A nanobody against CbpM, substitution by substitution

A glutamate projects from a helix of Chaperone modulatory protein CbpM, from Gammaproteobacteria, with a leucine beside it and further acidic side chains a turn along. This patch and a nearby loop are the site for a designed nanobody (VHH). All structures and binding outcomes here come from a computer model's assessment of the interface, and none is measured.

The target sequence is: MATHAEIMICTDELCQRISVTVTDMREIVAHGIIEPVNADPDDWQFTPETATLAARAVRLHRDLQIDWPGVALALELLDELQQLKRENRRLLRRLERFG

The starting nanobody is: QVQLVESGGGLVQAGGSLRLSCAVSGRTDDITAYGWFRQAPGKEREFVAGIIVKSGRTYVADSAKGRFTISRDNAKNSVYLQMDSLKPEDTALYYCAARQGNPYLPLRPEYRYKYWGQGTQVTVSS

The two are predicted to dock like this:
């Protein structure tokens, strides 16, 4: 299989895939929704997993009609919720083993 | 519950090198990424480098790019920070940290990291 370096996605390509402007992409990165592999905004590179996250962010933005800071908050809260749900299930299994 | 213990800090001349180690113990199956952070006197703690567990992809802060390399040895349950071409500005207390959750959410924000070591001091003299 090809190395992970061979599947990087540049800003223009990602913008076309998820139907946003470069200005929107800069906002998405600035608000901490996704993080490029490198720091130079003229040469951002993204992994496919990051592109998937960006697509999810665009769907939230469109479907919920919330701005990019709201999308960032929503993604963070959803991730934290999943972590808490996983921990809760783990604790319940421990209690069942003692009961 | 995860325990992180840093080592390898010390006093070094500018231009020199150090390798920091972070021994990881406890229940690591939910850990998705590790990071190194540093705090200089009078400054806020800042991200230095991060590594995603499953992919091995690394991210390095601009101030350390080309000089610092983060790596991980799964067999030894250890995370490393190789620091080359050290500058007096690199003087800081260096922390190892671990996080859970989606590793493709940004690695830089320290609030995403649940487990922290006590830190190891790096002092770079001119």
């Amino acid at each position: 299989m090809a190395t992970h370096a061979e599947i990087m996605i540049c800003t223009d390509e990602l913008c076309q895939r998820i139907s946003v402007t470069v200005t929107d992409m800069r906002e998405i990165v600035a608000h901490g929704i996704i993080e490029p592999v490198n720091a130079d905004p003229d040469d951002w590179q993204f992994t496919p997993e990051t592109a998937t996250l960006a697509a999810r962010a665009v769907r939230l933005h469109r479907d919920l009609q919330i701005d990019w800071p709201g999308v960032a908050l929503a993604l963070e809260l959803l991730d934290e919720l999943q972590q808490l749900k996983r921990e809760n299930r783990r604790l319940l299994r421990r209690l069942e083993r003692f009961g | 519950q995860v325990q992180l213990v840093e080592s390898g800090g010390g006093l070094v001349q500018a231009g020199g090198s150090l390798r920091l180690s972070c021994a990881v113990s406890g229940r690591t199956d939910d850990i998705t990424a590790y990071g190194w952070f540093r705090q200089a006197p009078g400054k806020e703690r800042e991200f230095v480098a991060g590594i995603i567990v499953k992919s091995g992809r690394t991210y390095v802060a601009d101030s350390a790019k080309g000089r610092f390399t983060i790596s991980r040895d799964n067999a030894k349950n250890s995370v490393y920070l190789q620091m080359d071409s050290l500058k007096p500005e690199d003087t800081a207390l260096y922390y190892c940290a671990a996080r859970q959750g989606n590793p493709y959410l940004p690695l830089r924000p320290e609030y995403r990291y649940k487990y922290w070591g006590q830190g190891t001091q790096v002092t770079v003299s001119s």

Numbering runs sequentially along each chain, without an antibody scheme. The glutamate is target Glu76, initially hydrogen-bonded to binder Tyr111 in CDR3, the third of the nanobody's binding loops. CDR3 supplies most of the starting contacts, while CDR2 meets target Val37 and Thr47, and CDR1 lies by target Arg90. Each variant is made from, and compared with, the best design so far, called the reference.

The first variant combines R57L and R112K, and predicted binding is improved. In CDR2, Arg57 rests against target Thr47, whereas leucine meets target Val37, a natural pairing of nonpolar side chains. In CDR3, Arg112 only grazes target Gly32 and Glu76, whereas lysine forms a salt bridge, a close pairing of opposite charges, with that glutamate. Either substitution could supply the gain, and both carry forward.

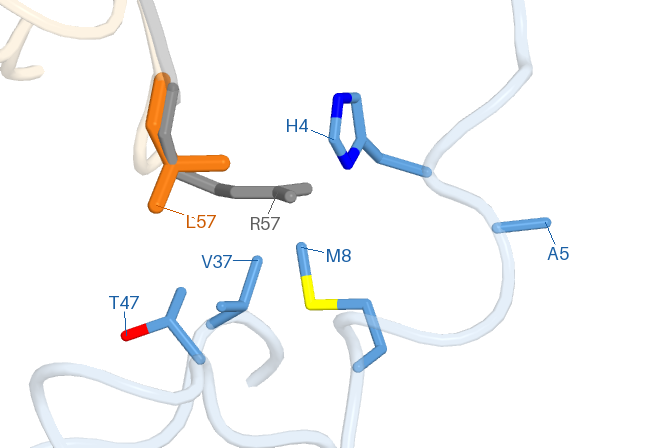
R57L is shown with the old side chain in gray, the new one in orange, and target residues including Val37 and Thr47 in blue. Throughout, dashed lines are the polar contacts of just the one model drawn; the description keeps to bonds found in a majority of the models.

L105T with R108K scores far below the reference. Binder Leu105 lies against target Leu53 and Asp79, and binder Arg108 forms a salt bridge with target Glu35. Threonine offers less nonpolar surface, and lysine keeps the charge but lacks arginine's broad, flat tip. The model cannot place this variant reliably, so these explanations are inferences from the old contacts.

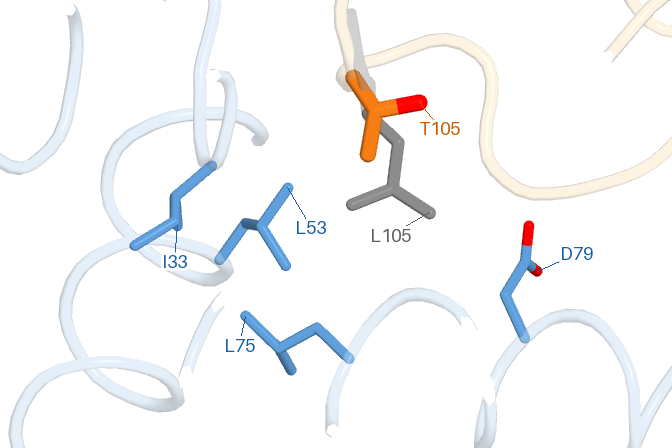
L105T is shown near target Ile33, Leu53, Leu75 and Asp79.

With D29W, L57K, Y104F and P106V together, predicted binding is greatly reduced. In the reference, Asp29 brushes target Arg90, Leu57 meets target Val37, Tyr104 leans on target Thr47 and Glu49, and Pro106 follows the target loop from Gly32 to Glu35. The substitutions respectively add bulk, introduce charge, remove a hydroxyl and free the backbone. No dependable complex emerges to tell their effects apart.

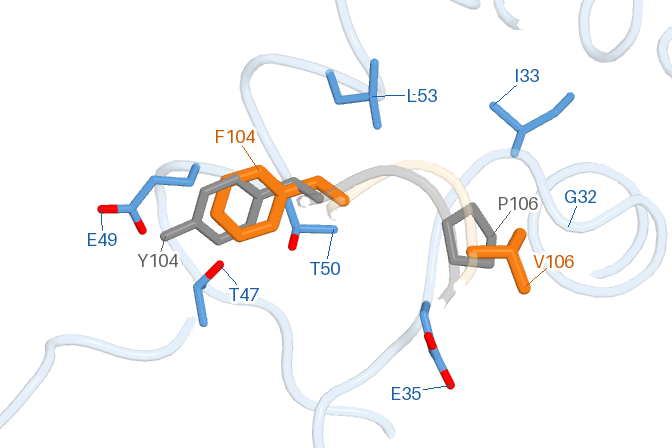
Y104F and P106V appear with target residues including Ile33, Glu35, Thr47 and Glu49.

The combination D30E, L57I, P106A and Y111W scores far lower, with its placement uncertain. Binder Asp30 has salt bridges to target Arg86 and Arg90, which a longer glutamate might disturb. Isoleucine reshapes the side chain facing target Val37, alanine offers the target loop less surface, and tryptophan lacks tyrosine's hydroxyl for bonding to target Glu76. No single substitution can be blamed.

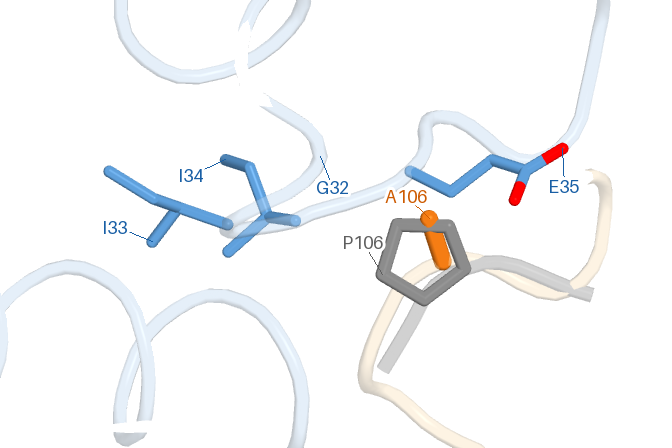
P106A is shown beside target Gly32, Ile33, Ile34 and Glu35.

G101F alone sharply reduces predicted binding. Binder Gly101 only skims target Asp79 and Gln83, so lost contacts hardly explain the result, and the variant has no trustworthy bound structure. A large aromatic ring may crowd the helix or alter the shape of CDR3.

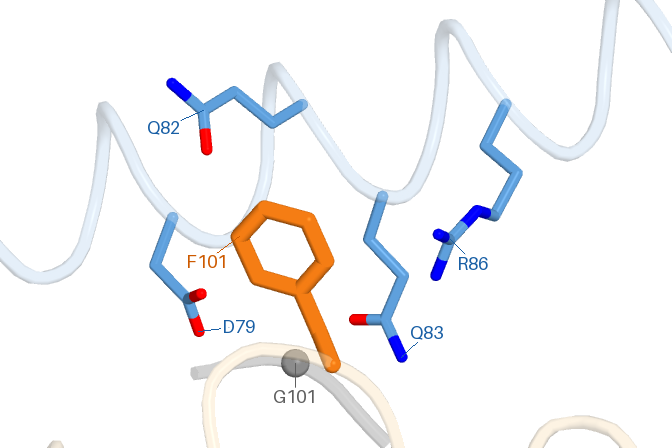
G101F appears with target Asp79, Gln82, Gln83 and Arg86.

Y104D scores far below the reference. The binder's tyrosine rests on target Thr47 and Glu49, while the aspartate's position cannot be assigned with confidence. Removing the ring probably costs packing, and a negative charge near target Glu49 may add repulsion.

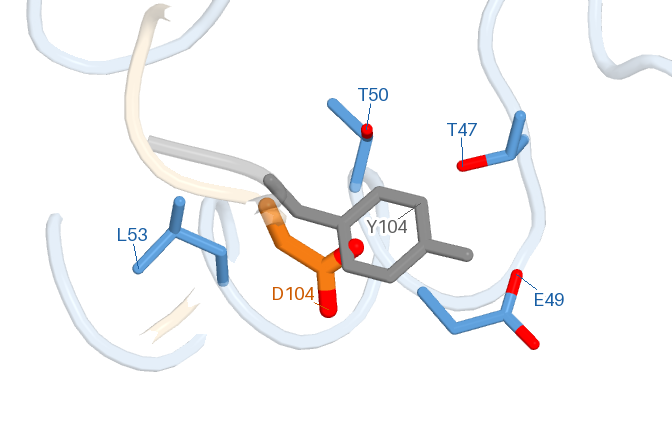
Y104D is shown near target Thr47, Glu49, Thr50 and Leu53.

Pairing Y59H with N102R reduces predicted binding by a wide margin. Binder Tyr59 lies against target Val37, and binder Asn102 has a backbone hydrogen bond with target Asp79. Histidine is a smaller, more polar ring, and arginine may be too long here despite its complementary charge. Without a reliable complex, neither idea can be checked.

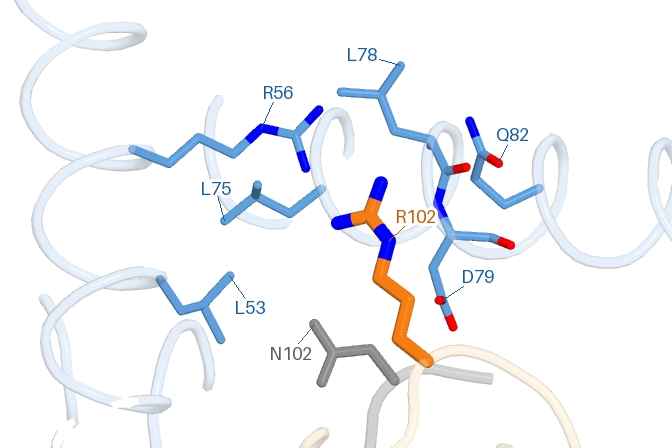
N102R is overlaid on the reference pose among target residues including Leu53, Arg56 and Asp79.

Y59E with G101P falls far below the reference, and the model finds no convincing arrangement. Glutamate replaces the ring against target Val37 with a charge, close to acidic target Glu35. Proline constrains the backbone where glycine passes lightly by target Asp79 and Gln83. Either could be costly.

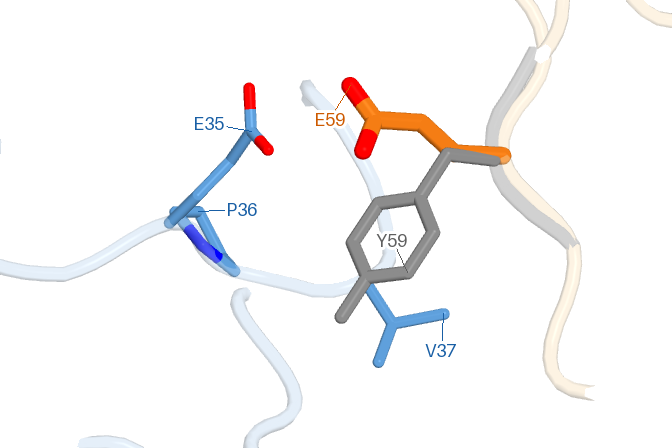
Y59E is overlaid on the reference pose beside target Glu35, Pro36 and Val37.

For R108N, predicted binding is greatly reduced. Binder Arg108 both lies along target Glu35 and pairs with its charge. A short, neutral asparagine cannot form that salt bridge. Although the variant's contacts are uncertain, this isolated substitution suggests that the arginine helps anchor CDR3 to the target loop.

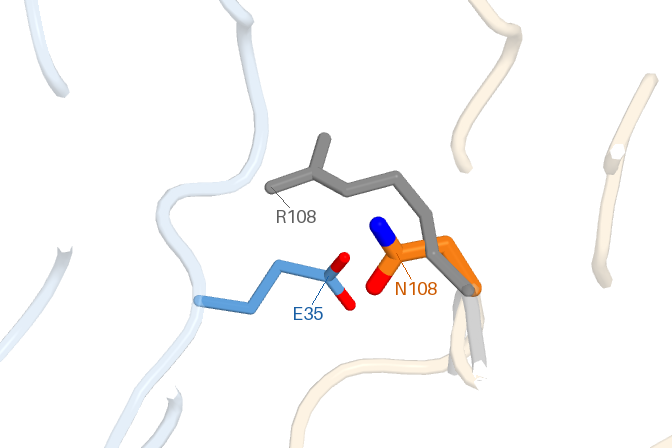
R108N is shown on the reference pose with target Glu35.

N102D and L107H together score far lower and leave the binding geometry unresolved. Binder Asn102 and Leu107 have backbone hydrogen bonds with target Asp79 and Glu35, respectively. Such bonds can survive a side-chain change, but only if the loop stays in place. Aspartate may be repelled by target Asp79, or histidine may disturb the loop.

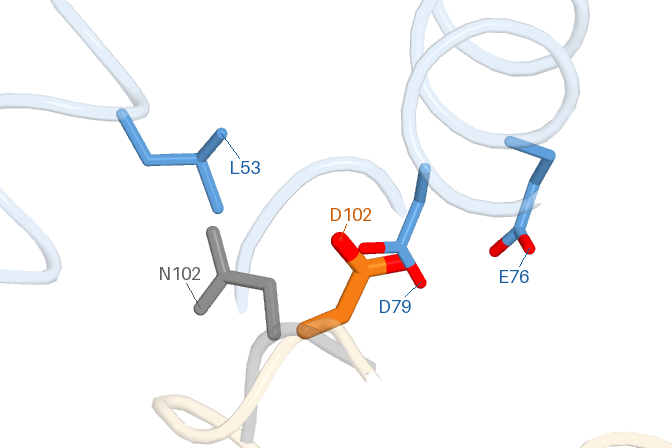
N102D is laid onto the reference pose near target Leu53, Glu76 and Asp79.

A variant carrying R27K, L105F, P106I and L107T shows a large reduction in predicted binding. Lysine retains the positive charge that binder Arg27 holds near target Arg90. The other substitutions rebuild a continuous stretch touching target Leu53, Asp79 and Gly32 through Glu35. A larger ring followed by branched side chains may fit poorly, but no credible structure shows this.

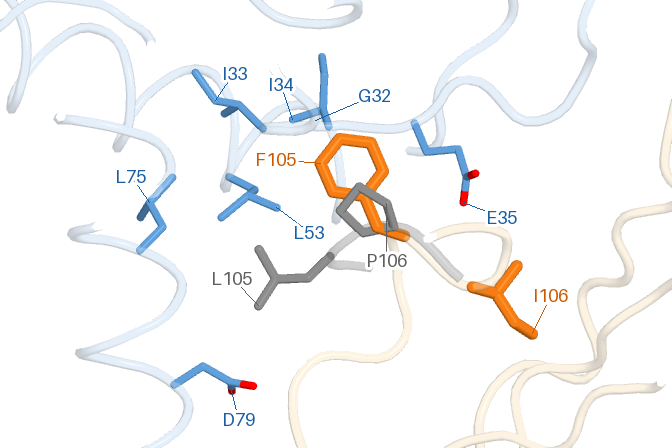
L105F and P106I are laid onto the reference pose with target residues including Ile33, Glu35, Leu53 and Leu75.

L57P, Y59F, L107G and Y111N together score far below the reference. Binder Leu57 and Tyr59 both touch target Val37, while binder Leu107 and Tyr111 hydrogen-bond to target Glu35 and Glu76. Proline restricts CDR2, glycine loosens CDR3, and both tyrosine hydroxyls disappear. The variant cannot be positioned reliably, and the cause stays open.

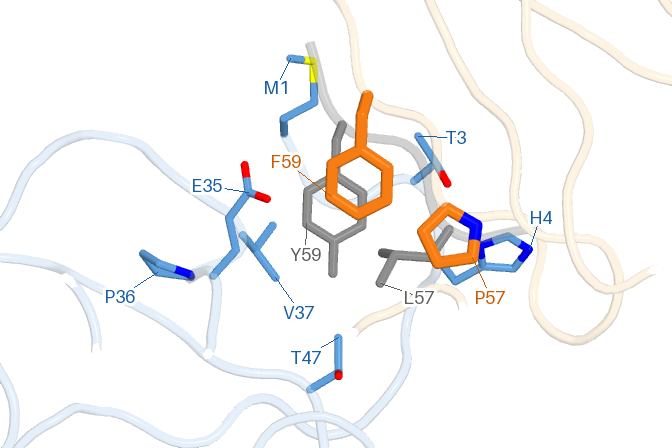
L57P and Y59F appear near target residues including Glu35, Pro36, Val37 and Thr47.

When G101Q accompanies Y104K, predicted binding is sharply reduced. Glutamine adds a side chain near target Asp79 and Gln83, and lysine replaces the ring resting on target Thr47 and Glu49. Lysine could in principle pair with that glutamate, but no dependable complex results. The loss fits a need for the ring, though the glutamine may also contribute.

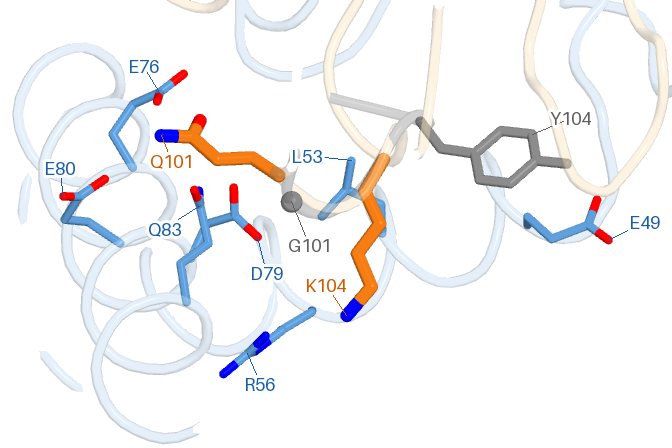
Y104K and G101Q are overlaid on the reference pose near target residues including Glu49, Leu53, Asp79 and Gln83.

Q100R scores above the reference and carries forward. Like the glutamine before it, binder Arg100 only brushes target Gln83, so direct contact does not explain the gain. Elsewhere, binder Leu105 picks up packing against target Leu75, while binder Asp30 loses its salt bridge to target Arg90. The added positive charge may suit this acidic helix, or CDR3 may settle a little differently.

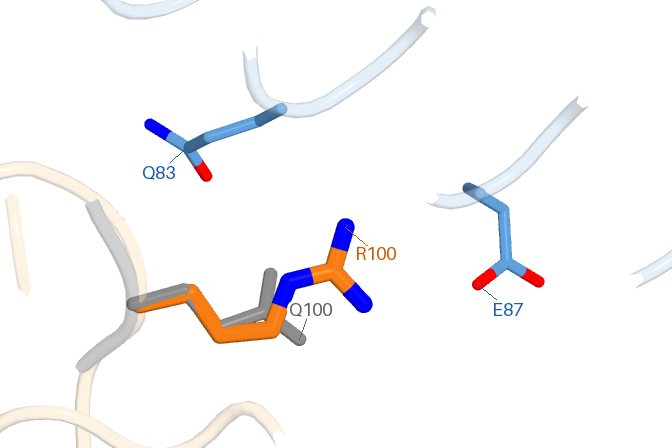
Q100R is shown with target Gln83 and Glu87.

With P106T, P109K, Y111S and K112R, predicted binding is improved, and this variant becomes the reference. Where proline rests along the target loop, binder Thr106 makes a backbone-to-backbone hydrogen bond with target Ile33 and also touches and hydrogen-bonds to target Glu76. Threonine has both a backbone NH and a hydroxyl, which proline lacks. Binder Lys109 forms a salt bridge with the same glutamate from a position that had no steady contact.

Meanwhile, binder Ser111 gives up the tyrosine's hold on target Glu76. Binder Arg112 lies against that glutamate, but the salt bridge from this position moves to target Asp79. Binder Asn102, Tyr104 and Leu105 gain packing against target Leu53, Thr50 and Glu76, respectively, and binder Leu107 loses its backbone bond to target Glu35. The richer network around the acidic helix plausibly outweighs the losses, although credit belongs to the whole set.

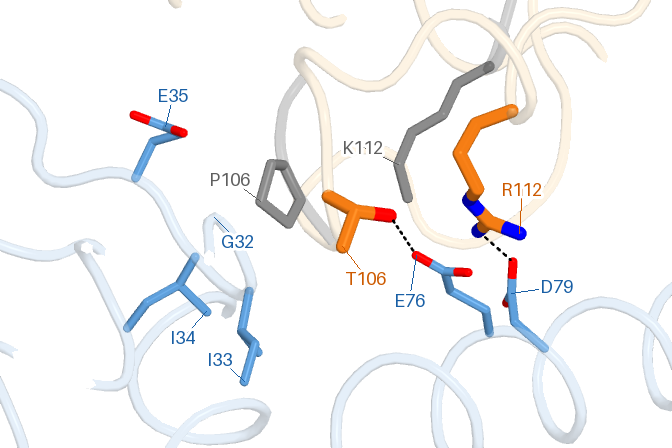
P106T and K112R appear with target Gly32 through Glu35, Glu76 and Asp79.

G101N leaves predicted binding essentially unchanged, so the reference keeps its glycine. Asparagine skims target Asp79 and Gln83 as glycine does, and also brushes target Glu80. Binder Tyr59, Asn102 and Tyr104 lose packing against target Glu35, Leu53 and Thr50 at no evident net cost. In this background, at least, binder position 101 has room for a small polar side chain.

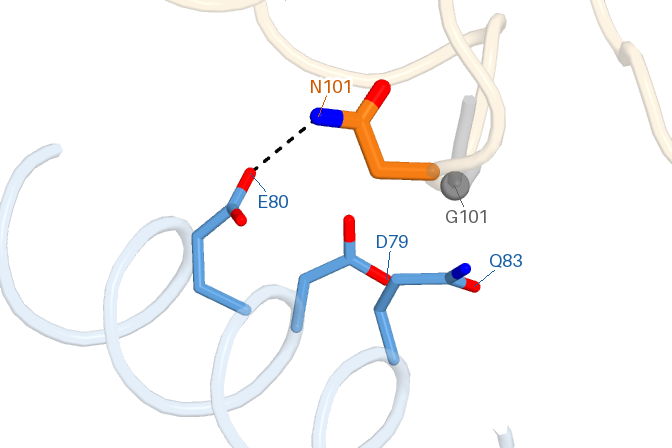
G101N is shown beside target Asp79, Glu80 and Gln83.

D30W with Y104V scores far below the reference. Binder Asp30 now only grazes target Arg90, whereas binder Tyr104 rests on target Glu49 and Thr50. Neither replacement keeps a steady contact, the nanobody shifts, and binder Asn102 loses its packing against target Leu53. Losing the tyrosine seems the likelier cause given Y104D, though the tryptophan is not tested alone.

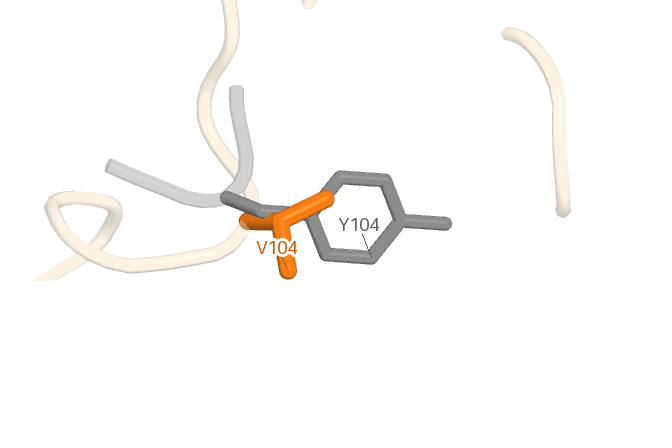
Y104V is shown with the old binder laid onto the new pose and no target residue close enough to draw.

The best design overall carries R57L, Q100R, P106T, P109K and Y111S, with position 112 back at its original arginine. It scores far above the starting nanobody, and its interface is predicted with confidence.

Its sequence is: QVQLVESGGGLVQAGGSLRLSCAVSGRTDDITAYGWFRQAPGKEREFVAGIIVKSGLTYVADSAKGRFTISRDNAKNSVYLQMDSLKPEDTALYYCAARRGNPYLTLRKESRYKYWGQGTQVTVSS

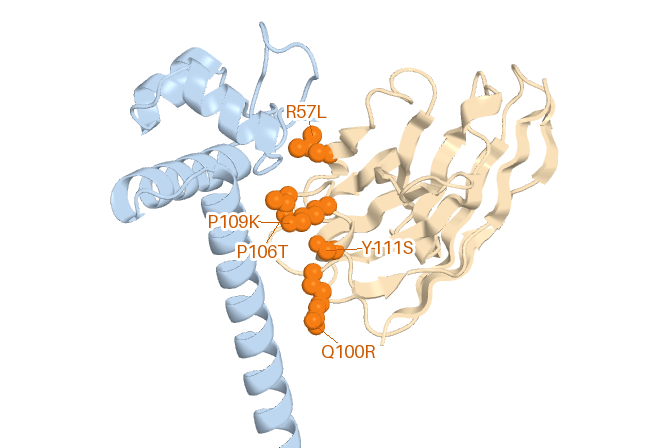
The whole final complex shows the target in pale blue and the binder in pale orange, with side chains that differ from the start as orange spheres.

The predictions favor a binder whose CDR3 spans the target's acidic helix and nearby loop, offering positive charges and hydrogen-bond donors. Binder Thr106, Lys109 and Arg112 gather around target Glu76, with the threonine also bonding to the backbone of target Ile33 and the arginine pairing with target Asp79. Binder Lys114 and Arg27 extend the charge pairing to target Glu80 and Glu87. The clearest individual case is binder Arg108, whose long, positive side chain meets target Glu35.

Alongside these charges, the predictions favor shaped packing: tyrosine at binder position 104 against target Glu49 and Thr50, leucine at 105 against target Leu53 and Leu75, and a neutral asparagine at 102 by target Asp79. The support for the last two comes only from combined substitutions. The changes to avoid are a bulky ring at binder position 101, a short neutral residue at 108, loss of the ring at 104 and, more tentatively, any new negative charge facing this already acidic surface.